User: The target is a bacterial transposase IS200-like domain-containing protein.

Target sequence: MVTAGTWRKHPIFRVGAPLRMLHDALLVIADKHSWRLEAWAVFPNHYHFVAAAPADAGSLRPFLRELHSRTAIAINHHDHAGNRRVWHNYWDTRLTYQGAYFARLNYVHQNPVKHGVVPVANQYPWCSAAWFEGTAAPALVQTIYGFKTDRVNVRDDF

Starting minibinder sequence: MRRYYEIIYRLLEELRRAVERQKASSGTDKPDESLQEDIRFFFYFFAGDVDPDDLSRISNISELTDDELLEILDREIERQERLLQ

All structures and binding outcomes here are computed predictions, not measurements.

What does Phe41Tyr/Phe45Asp do to the binder?

Expert: Phe41 lies against the target's Ala17, Pro18, Met21, Ala74, Ile75 and His78, and Phe45 against its Ala25, Ile29, Arg70 and Thr71. The variant is predicted to bind far worse, with no reliable placement on the target. A hydroxyl and a carboxylate probably suit these largely nonpolar patches poorly, so the starting design remains the baseline.

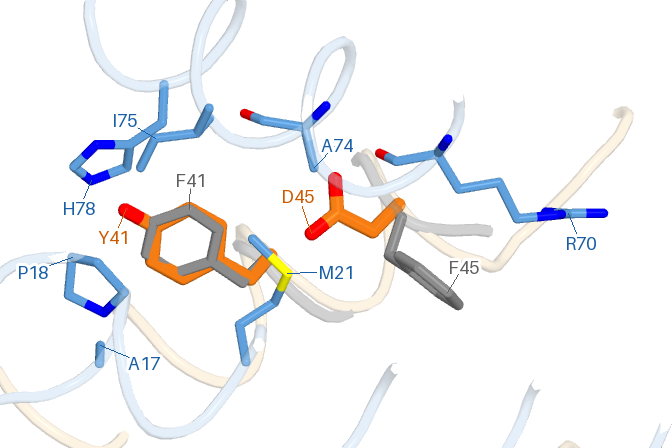
Phe41Tyr/Phe45Asp overlaid on the starting pose near target Met21, Arg70 and Ile75, with old side chains gray, new ones orange and target residues blue. Only one of the repeated predictions is pictured each time, with dashes for its possible hydrogen bonds; the description keeps to bonds found in a majority of the models.

User: What about Tyr44Trp?

Expert: Tyr44 rests on the target's Ala74, His77 and His78. Predicted binding is worse, and the mutation is dropped. Tryptophan keeps Ala74 and His77 but loses His78, so its larger ring may fit less neatly.

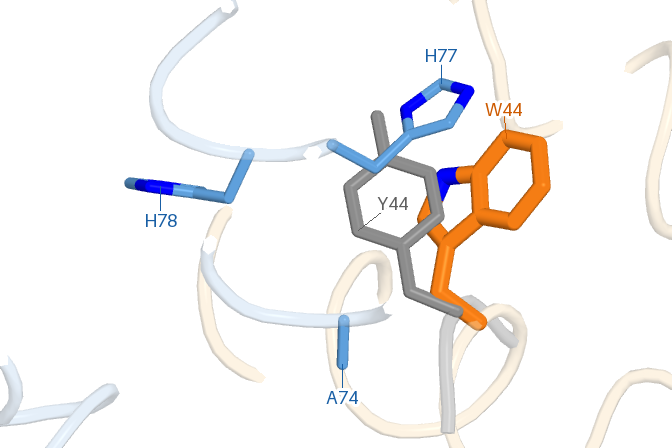
Tyr44Trp beside target Ala74, His77 and His78.

User: And Asp38Gly/Phe45His?

Expert: Asp38 forms a salt bridge with the target's Arg20, while Phe45 covers the patch around its Ala25 and Ile29. This pair is predicted to bind far worse, and no dependable complex emerges. Glycine removes the charge pair and can loosen a helix, and histidine is more polar than phenylalanine. Either could be responsible.

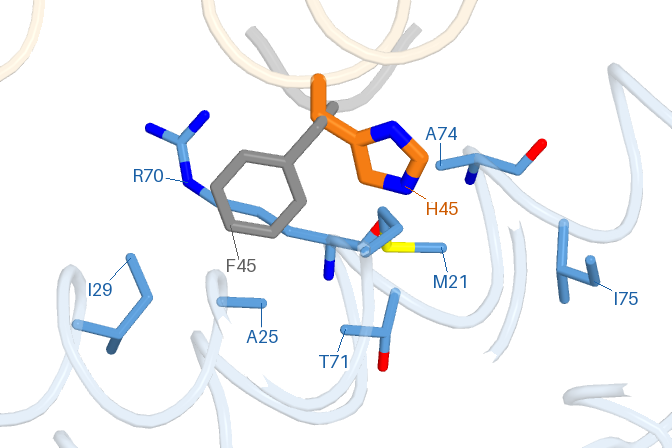
Phe45His overlaid on the baseline pose among target Ala25, Ile29, Arg70 and Thr71.

User: How does Arg3Glu/Tyr44Arg fare?

Expert: Arg3, on the binder's first helix, pairs with the target's Asp31, and Tyr44 sits by its His77 and His78. The prediction is for far worse binding, with the binding mode left uncertain. Glutamate would face another negative charge and arginine replaces an aromatic ring, both plausible costs.

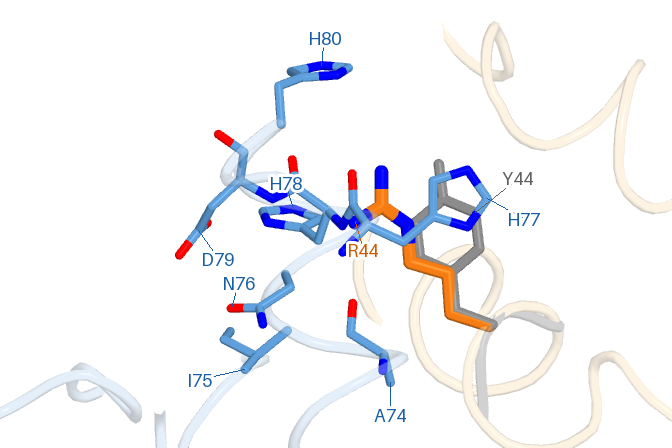
Tyr44Arg overlaid on the baseline pose near target Ala74, His77 and His78.

User: What happens with Leu11Tyr/Asp38Asn/Phe41Lys?

Expert: Leu11 only grazes the target's Val28, Asp38 pairs with its Arg20, and Phe41 fills the hollow between its Met21 and Ile75. Together the mutations are predicted to bind far worse, without a trustworthy pose. A charged lysine in that nonpolar hollow is a likely cause, though the round does not isolate it.

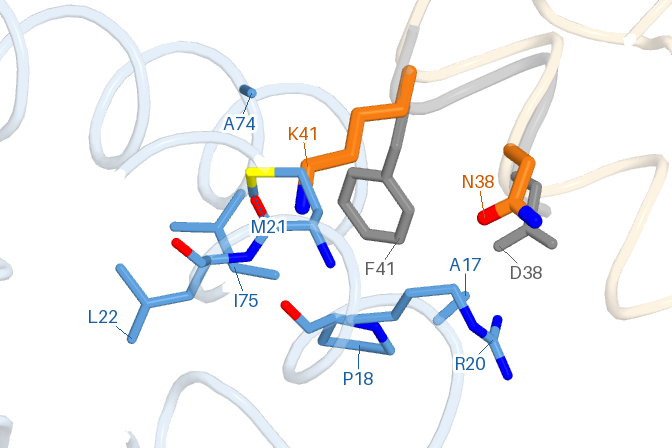
Phe41Lys and Asp38Asn overlaid on the baseline pose near target Arg20, Met21 and Ile75.

User: How about Asp38Gln/Phe41Leu/Tyr44Trp?

Expert: These replace the partner of the target's Arg20, the ring in its Met21 hollow, and the ring against its histidines. The design is predicted to bind better and becomes the baseline. Gln38 still touches Arg20 without a salt bridge, Leu41 keeps the phenylalanine's contacts, and Trp44 meets Ala74 and His77. Since Tyr44Trp alone is unfavorable, the gain probably comes from the other mutations or from the combination. Leucine may fit the hollow more comfortably.

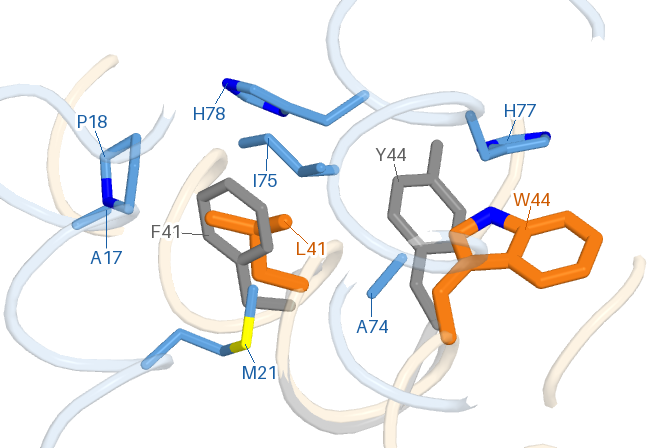
Phe41Leu and Tyr44Trp against target Pro18, Met21, Ala74, Ile75 and His77.

User: What does Phe45Tyr do to that baseline?

Expert: Phe45 contacts the target's Ala25, Ile29 and Thr71, and its backbone hydrogen-bonds to the target's Arg70. With tyrosine, predicted binding is far worse and no convincing pose is found. The only addition is a hydroxyl, which suggests the pocket lacks either room or a polar partner for it.

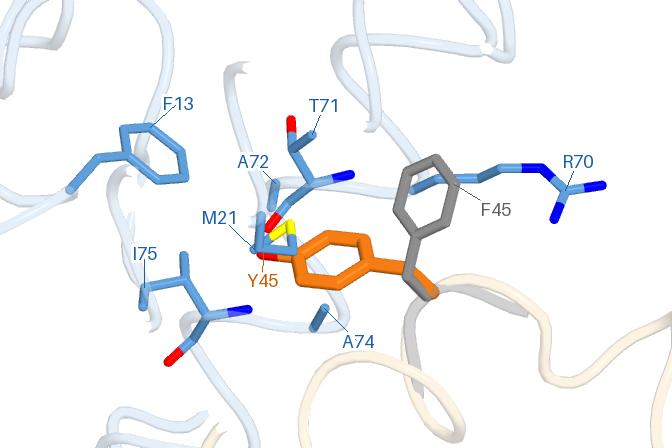
Phe45Tyr overlaid on the baseline pose near target Met21, Arg70, Thr71 and Ala74.

User: And Arg3Asn/Leu41Met?

Expert: Arg3 holds the salt bridge to the target's Asp31, and Leu41 occupies the Met21 hollow. This variant is predicted to bind far worse. Asn3 keeps a hydrogen bond to Asp31 but loses the charge pairing, and Met41 loses the target's Ala74. Either loss may matter, and small gains elsewhere, such as binder Phe45 reaching Met21, apparently do not compensate.

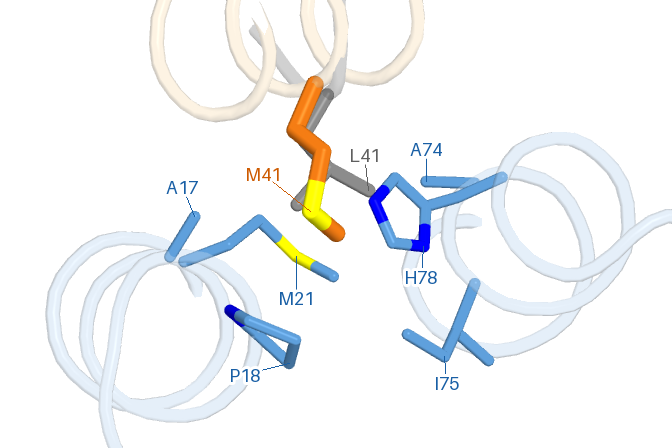
Leu41Met among target Ala17, Pro18, Met21, Ala74, Ile75 and His78.

User: What comes of Gln38Arg/Phe45Trp/Asp49Ile?

Expert: Gln38 touches the target's Arg20, Phe45 sits in the Ile29 pocket, and Asp49 forms a salt bridge with the target's Arg70. Far worse binding is predicted. Arg38 puts a positive charge beside Arg20, and Ile49 only brushes Arg70. Trp45 shifts from the target's Ile29 and Thr71 toward its Met21, Asp24 and Val28. Repulsion, a lost salt bridge and an oversized ring could all contribute.

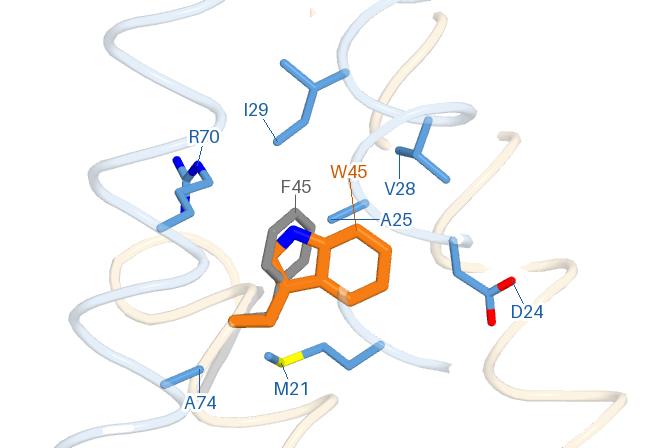
Phe45Trp among target Met21, Asp24, Ala25, Val28, Ile29 and Arg70.

User: What about Leu41Tyr?

Expert: Leu41 nestles among the target's Ala17, Pro18, Met21, Ala74, Ile75 and His78. The mutant is predicted to bind far worse and cannot be placed with confidence. Phenylalanine is accommodated here in the starting design, so the hydroxyl's extra length and polarity are likelier problems than the ring.

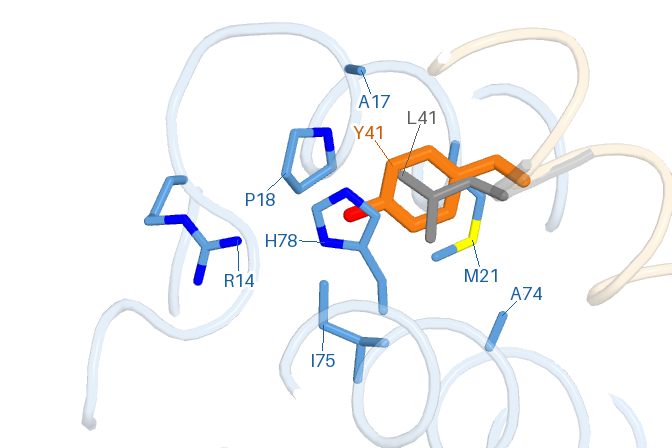
Leu41Tyr near target Ala17, Pro18, Met21 and Ile75.

User: How does Ser34Glu do?

Expert: Ser34, on the binder's second helix, makes only slight contact with the target's Ala17. Predicted binding is better, and Glu34 joins the baseline. It lightly touches the target's Gly16 and Ala17, too little to explain the gain. Glutamate's greater preference for helices might help.

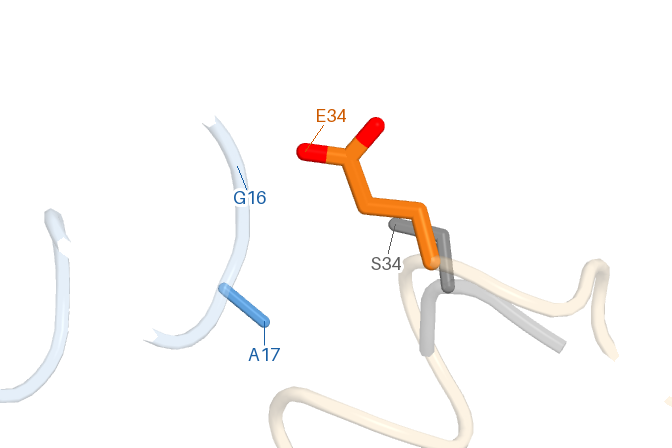
Ser34Glu beside target Gly16 and Ala17.

User: And Trp44Gln?

Expert: Trp44 leans on the target's Ala74 and His77. Glutamine is predicted to bind worse, so tryptophan stays. Gln44 keeps both contacts, reaches His78 and hydrogen-bonds to His77, while binder Leu41 loses the target's Ile75. A broad ring may be worth more here than an added polar contact.

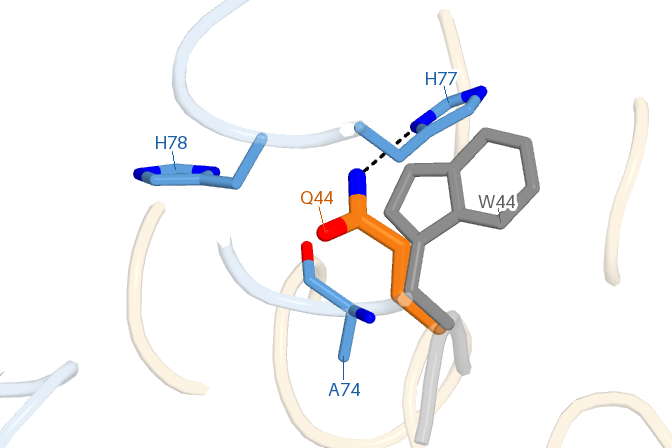
Trp44Gln beside target Ala74, His77 and His78.

User: What does Glu34Asn/Glu37Asp/Leu41Met do?

Expert: Glu34 skims the target's Gly16 and Ala17, Glu37 touches its His78, and Leu41 fills the hollow. The combination is predicted to bind far worse. Asn34 and Asp37 keep similar contacts, but Met41 loses the target's Ile75. Both variants carrying Met41 fare badly, which casts suspicion on it without isolating it. Asparagine and aspartate also tend to weaken helices.

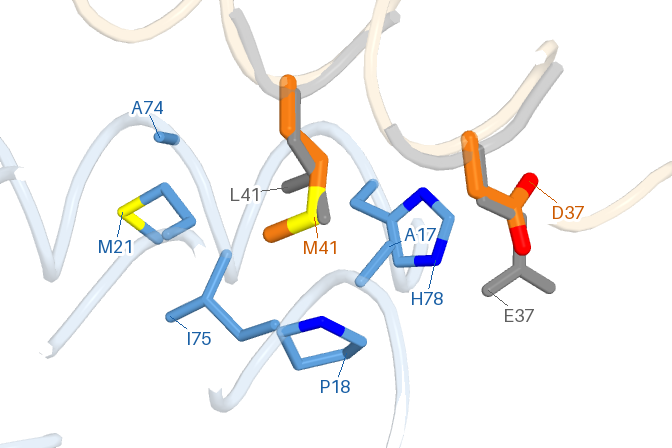
Leu41Met and Glu37Asp near target Ala17, Met21, Ile75 and His78.

User: How about Glu37Gly/Arg40Tyr?

Expert: Both original residues contact the target's His78, with Arg40 hydrogen-bonding to it. This design is predicted to bind better and takes over as the baseline. Tyr40 lies against the target's His77 and His78 and hydrogen-bonds to the His77 backbone. Gly37 makes little contact, while binder Glu34 and Gln38 now settle against the target's Ala17. The new ring and the room left by glycine may both help.

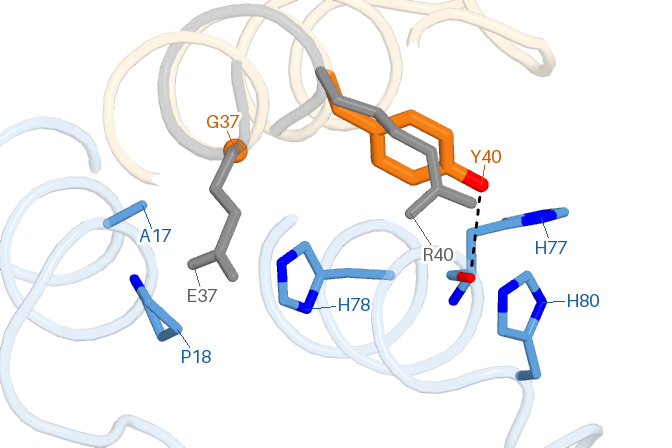
Arg40Tyr and Glu37Gly near target Ala17, His77 and His78.

User: What happens with Gln38Glu/Trp44Phe?

Expert: Gln38 rests on the target's Ala17 and Arg20, and Trp44 on its Ala74 and His77. Binding is predicted to be worse, so neither mutation is kept. Both new residues retain the same partners, and Glu38 forms no salt bridge with Arg20. The contacts do not explain the decline, though phenylalanine offers less surface than tryptophan.

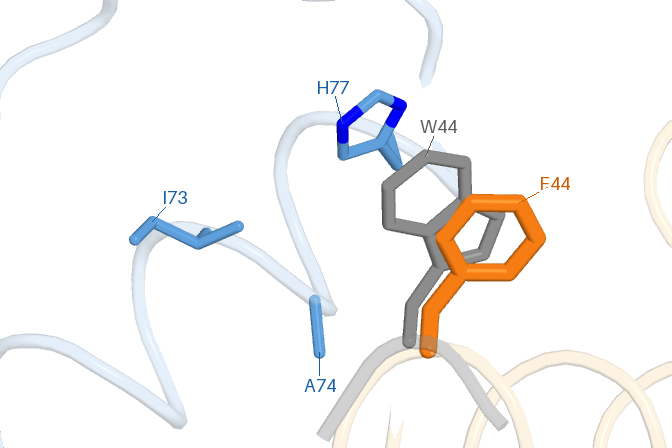
Trp44Phe beside target Ile73, Ala74 and His77.

User: And Tyr4Phe/Phe45His/Asp49Glu?

Expert: Tyr4 lies on the target's Val28 and Lys32 and hydrogen-bonds to its Arg70. Phe45 fills the neighboring pocket, and Asp49 pairs with the same arginine. The variant is predicted to bind far worse, with no well-defined complex. Phe4 cannot make the hydroxyl's hydrogen bond, His45 brings polarity into the pocket, and Glu49 lengthens the acid, so the cause may be shared.

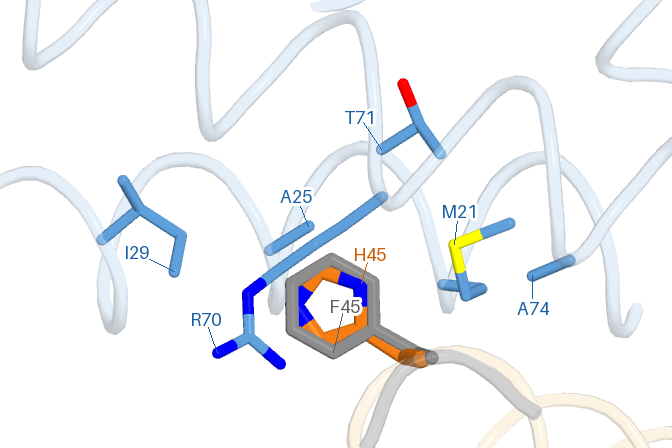
Phe45His overlaid on the baseline pose among target Met21, Ala25, Ile29 and Arg70.

User: Which design is best overall, and what does this target want?

Expert: The best carries Ser34Glu/Glu37Gly/Asp38Gln/Arg40Tyr/Phe41Leu/Tyr44Trp. It is predicted to bind far better than the start, with a confidently modelled interface.

Final sequence: MRRYYEIIYRLLEELRRAVERQKASSGTDKPDEELQGQIYLFFWFFAGDVDPDDLSRISNISELTDDELLEILDREIERQERLLQ

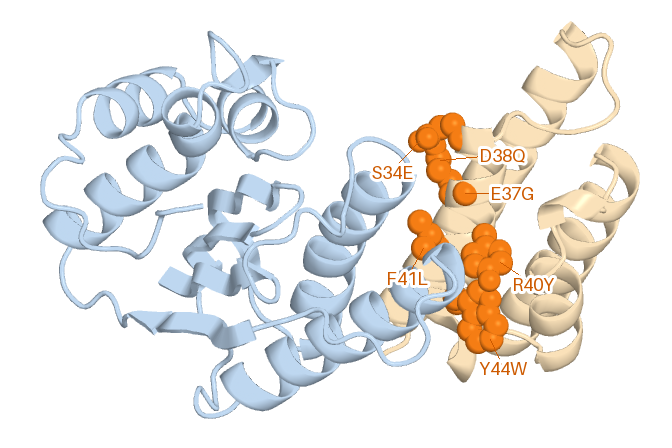
The final complex, with the target pale blue, the binder pale orange and side chains that differ from the start as orange spheres.

The predictions favor two nonpolar anchors on the binder's second helix: Leu41 in the hollow lined by the target's Pro18, Met21 and Ile75, and Phe45 against its Ala25, Ile29 and Thr71. Beside them, they favor aromatic rings along the target's His77 and His78, here binder Tyr40 and Trp44, although Trp44 helps only in combination, if at all.

At the edges, the best design pairs binder Arg3 with the target's Asp31, and binder Tyr4 and Asp49 with its Arg70. Binder Glu34 hydrogen-bonds to the target's Ala17 backbone, with Gly37 and a neutral Gln38 nearby, so a salt bridge to the target's Arg20 appears dispensable.

The clearest thing to avoid is tyrosine at either anchor. Mixed mutations also argue, less directly, against charged or polar anchors, methionine at binder position 41, tryptophan at 45, and like charges facing the target's Asp31 or Arg20.